# Shaping a minibinder against a Vibrio OmpR/PhoB-type domain

Our target is an OmpR/PhoB-type domain-containing protein from Vibrio, with this sequence: MLTVRALCLFHRHGENHIVSKYNIKDYVWQRPVTDNNLTYTIHKCRNVLRESKTEFDVVNIRGFGYCLMNINFVGGNIG

We start from a 79-residue minibinder: MKISEDTALVLLIRKLITAKTDEEKMKAFDQLAKVFNIKEEELEEVFEFFVFLASRVQPEKREEYKRIAKEYRKKLLEQ

The predicted pose of the binder on its target:
Amino acid sequence: MLTVRALCLFHRHGENHIVSKYNIKDYVWQRPVTDNNLTYTIHKCRNVLRESKTEFDVVNIRGFGYCLMNINFVGGNIG
Amino acid sequence: MKISEDTALVLLIRKLITAKTDEEKMKAFDQLAKVFNIKEEELEEVFEFFVFLASRVQPEKREEYKRIAKEYRKKLLEQ
Repeated sequence: MLTVRALCLFHRHGENHIVSKYNIKDYVWQRPVTDNNLTYTIHKCRNVLRESKTEFDVVNIRGFGYCLMNINFVGGNIG
Repeated sequence: MKISEDTALVLLIRKLITAKTDEEKMKAFDQLAKVFNIKEEELEEVFEFFVFLASRVQPEKREEYKRIAKEYRKKLLEQ
């Protein structure tokens, strides 16, 4: 359920739109959680997108948050 | 025997993408809702995400995915 909520939040914001760490933590858990909890859930999101053979990844935008991006658009983001 | 959330999501996403009939697509949405115990209020958004993913993998089936997701949700609400 955590992974589903995170992926839906990224889709809600839209492709190529950065979602802050705060927004992700607040939406997914609705309680305080560690950055490690966040990173683990992001890892799961990335695995789901990759193993389902989608054209998407969740990319860390250092200092801002995470972003759902089309891997073909980025070109250099090889899985 | 239980599988992880990630593996279940991958299997269900792949089931939707590879489905050949309306009934198979409907079954994929039904299993998604039931396996993750998705609340009725979240169901529309979760389904929109799955339609988004499947439509990017198989653009020619975009309207089918949209229609079937709506039909499933409508039937569920009418129960």

The site is a largely helical surface. The binder's first helix meets the target's N-terminus, Met1 to Val4, and the stretch from Lys44 to Ser52. Its third helix runs past target Leu7, Cys8, His11 and Arg12 toward Thr54 and Phe56.

All the structures and binding effects here are computed, and none has been tested experimentally. Each round makes two swaps in the working design, the best so far, and is compared with it.

## The edges of the site

Round one tries Val10→Arg and Glu42→Tyr, and predicted binding is sharply reduced. Binder Val10 normally rests against target Val48 and Glu51, while Glu42 only grazes Met1 and Arg5. The variant cannot be placed reliably on the target. A long, charged arginine may fit the valine's spot poorly, but either swap could be responsible.

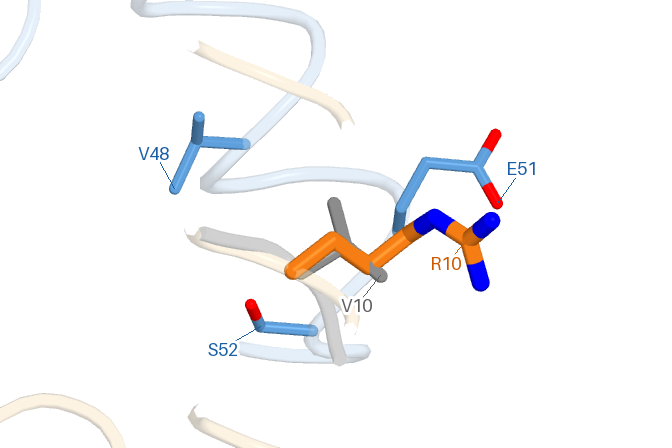
Val10→Arg beside target Val48, Glu51 and Ser52, with the old side chain gray, the new one orange and target residues blue. Each close-up shows one of several predicted models, with close polar atoms joined by dashes; the text counts only contacts that most of the models share.

With Arg14→Lys and Glu64→Lys, predicted binding is essentially unchanged. On the first helix, Arg14 skims target Glu51 to Lys53, and lysine gains a hydrogen bond to the Glu51 backbone. Position 64, on the fourth helix, has no lasting target contact either way. The new bond brings no evident net benefit, and we keep the starting design.

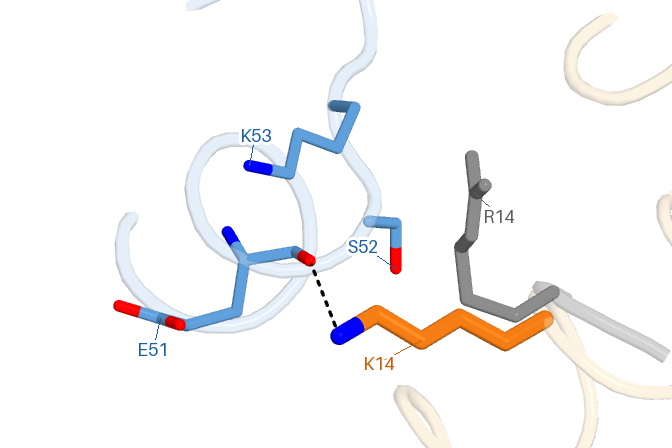
Arg14→Lys near target Glu51, Ser52 and Lys53.

Round three, Arg14→Gln with Glu45→Lys, is predicted to diminish binding. Gln14 hardly reaches the target. On the third helix, Glu45 forms a salt bridge with target Arg12, and lysine puts a positive charge beside that arginine instead. Repulsion is the likely cost, which a new bridge from binder Arg56 to target Glu55 does not offset.

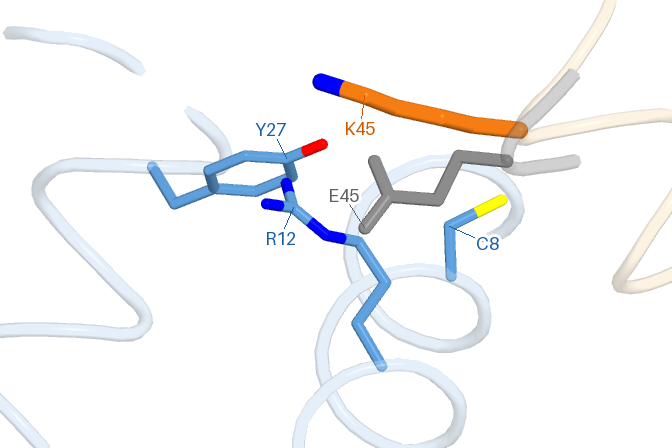
Glu45→Lys with target Cys8, Arg12 and Tyr27.

Glu45→Ala with Phe52→Tyr ranks far worse. Alanine gives up the Arg12 bridge, while Tyr52 lies against target His11 and Phe56 just as phenylalanine does. Farther away, binder Glu5 loses its hold on target Thr3. These lost polar contacts may explain the drop, though the tyrosine could contribute.

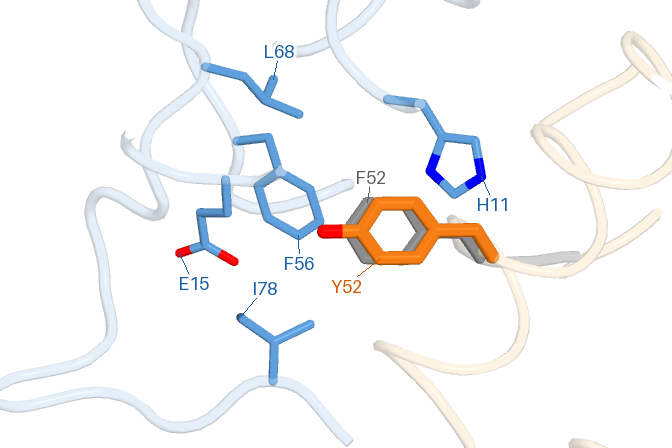
Phe52→Tyr among target His11, Glu15, Phe56 and Leu68.

## The target's N-terminus and the His11 patch

In round five, Glu5→Ser and Phe49→Ser are predicted to diminish binding greatly. Binder Glu5 hydrogen-bonds to the backbone of target Met1, Leu2 and Thr3, and to the Thr3 side chain. A carboxylate suits the start of a helix, where backbone NH groups lack partners. Binder Phe49 covers target Leu7, Cys8 and His11. With both shortened, no dependable pose emerges, so we cannot divide the blame.

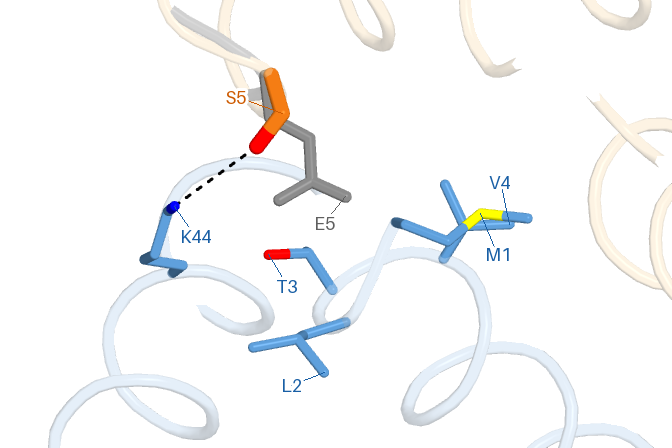
Glu5→Ser at target Met1 through Val4, with Lys44.

Pair Glu5→Tyr with Phe52→Tyr, and the design ranks worse. Tyr5 leans on target Met1 but makes none of glutamate's hydrogen bonds. New ones, from Tyr52 to target Glu15 and from binder Asp6 to Thr3, apparently fall short of replacing them.

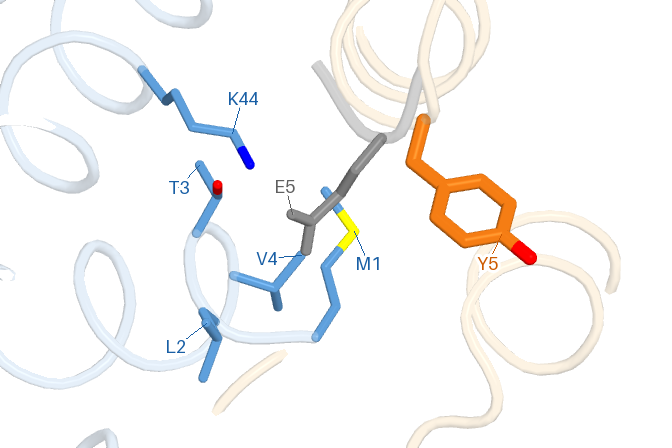
Glu5→Tyr beside target Met1, Leu2, Thr3 and Val4.

Round seven brings Glu42→Lys and Phe52→Leu, and predicted binding falls steeply. The binding arrangement becomes uncertain, so we reason from the old contacts. Lysine could be repelled by nearby target Arg5, and leucine lacks the flat ring that Phe52 lays against His11 and Phe56.

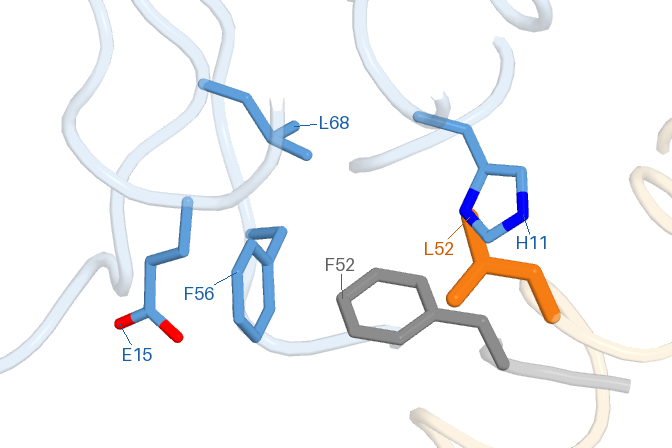
Phe52→Leu with target His11, Glu15, Phe56 and Leu68.

Glu5→Leu with Phe49→Ile ranks much worse, and again the complex has no trustworthy geometry. Leucine's side chain cannot accept hydrogen bonds from the target's N-terminus, which might be explanation enough. We cannot tell how isoleucine alone would fare against Leu7, Cys8 and His11.

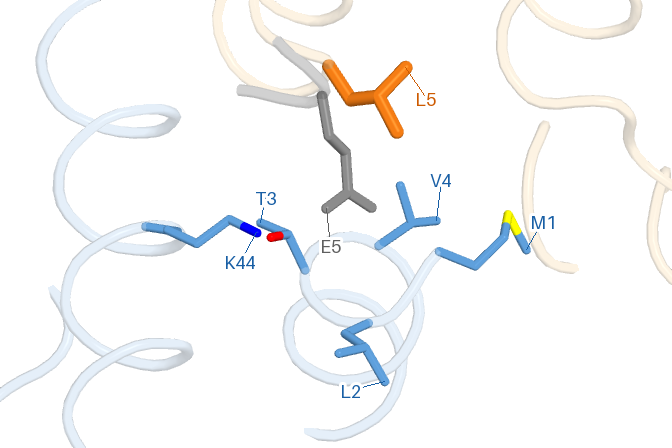
Glu5→Leu next to target Met1 through Val4.

Round nine, Lys39→Pro with Phe49→Thr, is predicted to boost binding greatly. Thr49 keeps the contacts with target Leu7, Cys8 and His11, and adds a hydrogen bond to His11. Threonine offers a methyl group for packing and a hydroxyl for bonding, which seems to suit this partly polar patch. Binder Phe50 now reaches target Leu7, Val57 reaches Thr54, and Asp6 reaches Asn47, perhaps because the helices settle better.

Pro39 brushes target Met1 and Arg5, where lysine had no steady contact, and it may stiffen the loop before the third helix. We cannot credit either swap alone, and both enter the working design.

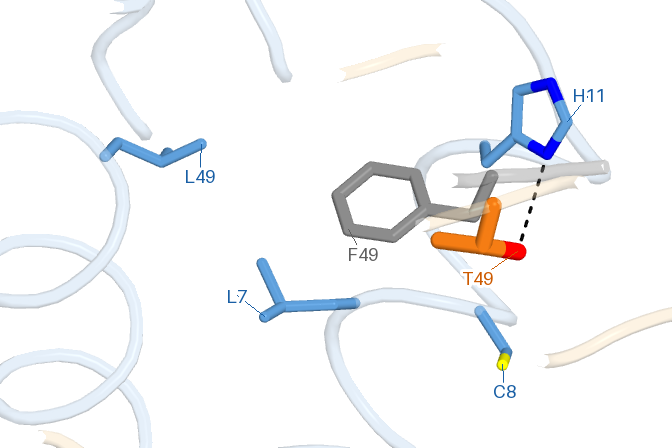
Phe49→Thr against target Leu7, Cys8, His11 and Leu49.

Next come Glu5→His and Glu48→Gln, and predicted binding is reduced. Position 48, on the third helix, remains at the fringe of target His11. His5, however, merely grazes Met1, giving up a hydrogen-bond network that now extends to Val4. That looks like the main cost, and the recent Asp6 and Phe50 contacts disappear too.

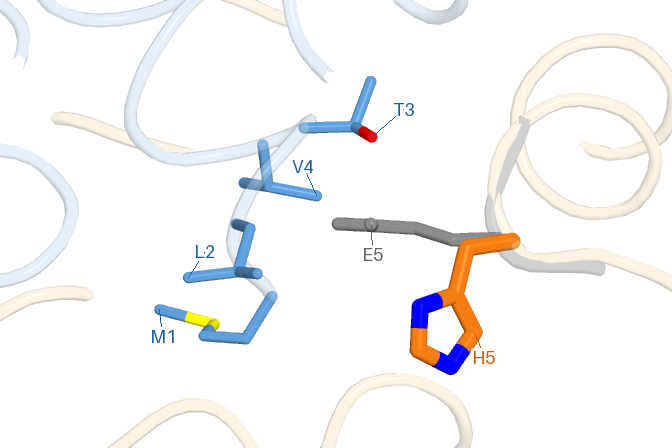
Glu5→His with target Met1, Leu2, Thr3 and Val4.

## The first helix and the surface around Val48

Round eleven combines Leu9→Thr with Phe52→Tyr and ranks worse. Binder Leu9 spans target Thr3, Val4 and Val48, whereas the shorter threonine reaches only Val48. The Asp6 contact with Asn47 and the Phe50 contact with Leu7 also vanish. Tyr52 keeps its ring contacts, so thinner hydrophobic packing is a plausible cause, although every tyrosine variant at 52 has lost ground.

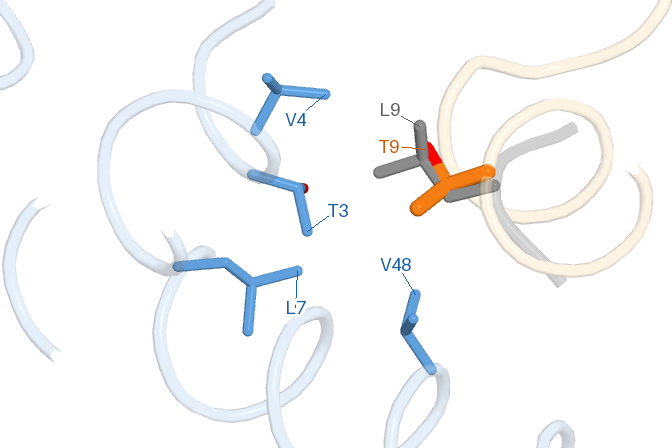
Leu9→Thr among target Thr3, Val4, Leu7 and Val48.

With Arg14→Lys and Phe47→Leu, predicted binding is improved. Lys14 only skims target Glu51, and position 47, on the third helix, makes no sustained target contact before or after. The main changes lie elsewhere. Binder Glu45 gains contact with target Cys8 and a hydrogen bond to Tyr27, and Phe52 reaches Leu68. Meanwhile, Phe50 leaves target Leu7, and Leu53 leaves Leu49 and Phe56.

The third helix may be sitting differently, but the swapped residues' own contacts do not explain the gain. Lys14 also appeared in the neutral second round, though with a different partner and background. We carry both swaps forward.

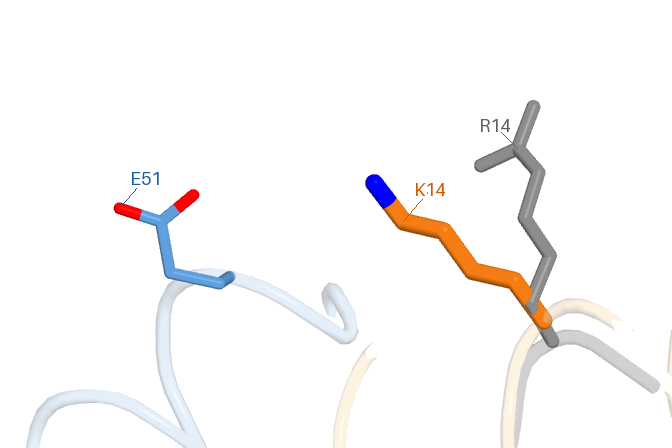
Arg14→Lys beside target Glu51.

Val10→Leu with Leu53→Arg is predicted to diminish binding severely, leaving no convincing pose. Leucine may be too bulky where Val10 meets target Val48 and Glu51. Equally, arginine brings length and charge to the spot where Leu53 rests on target Thr54.

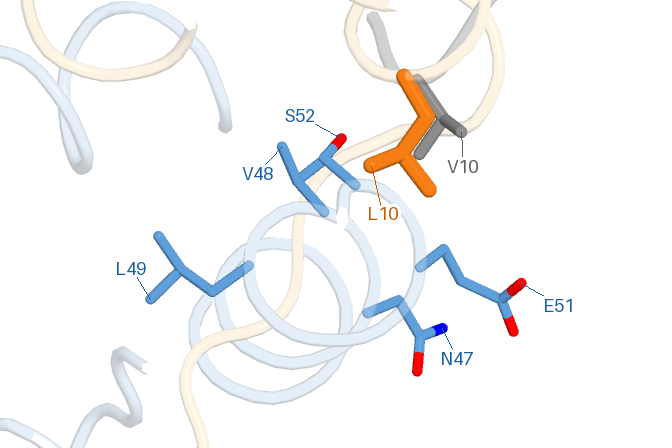
Val10→Leu, with the variant laid onto the earlier design's pose, near target Asn47, Val48, Glu51 and Ser52.

In round fourteen, Val10→Asn and Pro39→Val rank far worse. Asn10 hydrogen-bonds to target Ser52 but leaves Val48, and Val39 loses proline's light touch on Met1. Binder Phe52 and Val57 also slip off target Leu68 and Thr54. Together with arginine and leucine, this suggests that position 10 wants a compact hydrophobic residue, though losing the loop proline may matter too.

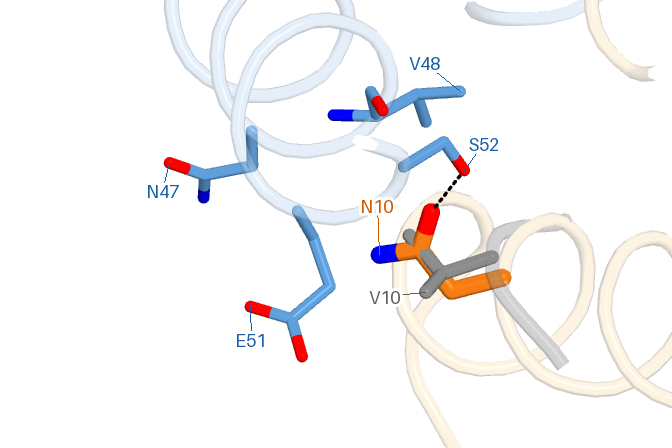
Val10→Asn with target Asn47, Val48, Glu51 and Ser52.

## Polar contacts along the binder's helices

For Glu5→His with Asp6→Tyr, predicted binding is heavily reduced. Histidine again forfeits the N-terminal hydrogen bonds. In the working design, Asp6 makes a salt bridge with target Lys44 and a hydrogen bond to Asn47. Tyrosine lies against both and reaches Val48, but supplies neither bond. Added bulk seems a poor substitute for these neighboring carboxylates.

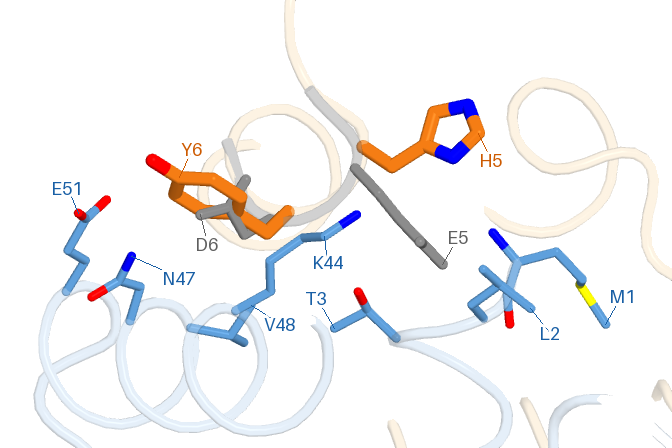
Glu5→His and Asp6→Tyr with target Met1, Thr3, Lys44, Asn47 and Val48.

Glu48→Ser and Ser55→Gly leave predicted binding about the same. Position 48 stays in marginal contact with target His11, and position 55, also on the third helix, does not engage the target. Both appear tolerant, and neither swap is kept.

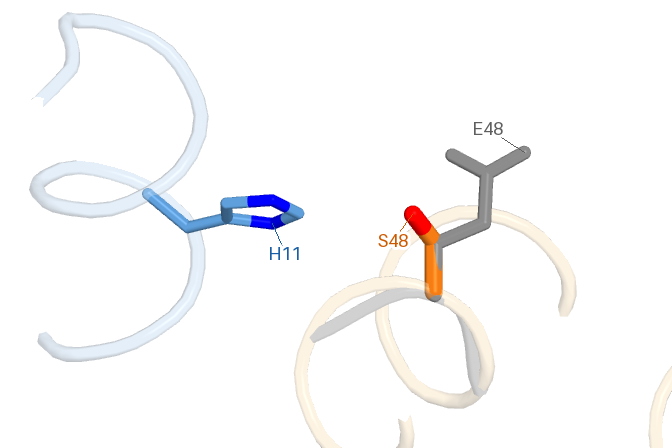
Glu48→Ser near target His11.

## The whole interface

The best design comes from round twelve and carries Arg14→Lys, Lys39→Pro, Phe47→Leu and Phe49→Thr. Its predicted binding is far better than the start's, and its interface is modeled with confidence.

Here is its sequence: MKISEDTALVLLIKKLITAKTDEEKMKAFDQLAKVFNIPEEELEEVLETFVFLASRVQPEKREEYKRIAKEYRKKLLEQ

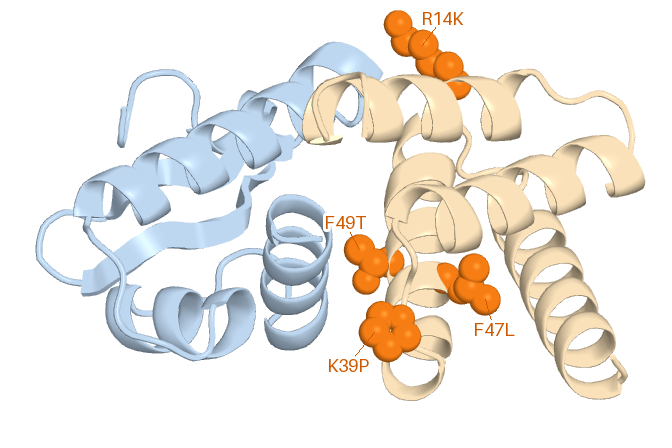
The final complex, with the target pale blue, the binder pale orange and the side chains that differ from the start as orange spheres.

So what does this target want? Because the swaps come in pairs, each preference is an inference. The predictions favor acidic binder residues: Glu5 at the target's N-terminal backbone, Asp6 at Lys44 and Asn47, Glu42 at Arg5, and Glu45 at Arg12 and Tyr27.

Between these, they favor hydrophobic packing, with Leu9 and compact Val10 against target Val48, Val46 against Val4 and Cys8, and Leu53 against Thr54. Around target His11, they favor Phe52 and the small, hydrogen-bonding Thr49, which arrives together with the loop's Pro39.

They argue against removing or reversing those negative charges, shortening Leu9, putting larger or polar residues at position 10, and trading established contacts for a new hydrogen bond at the edge.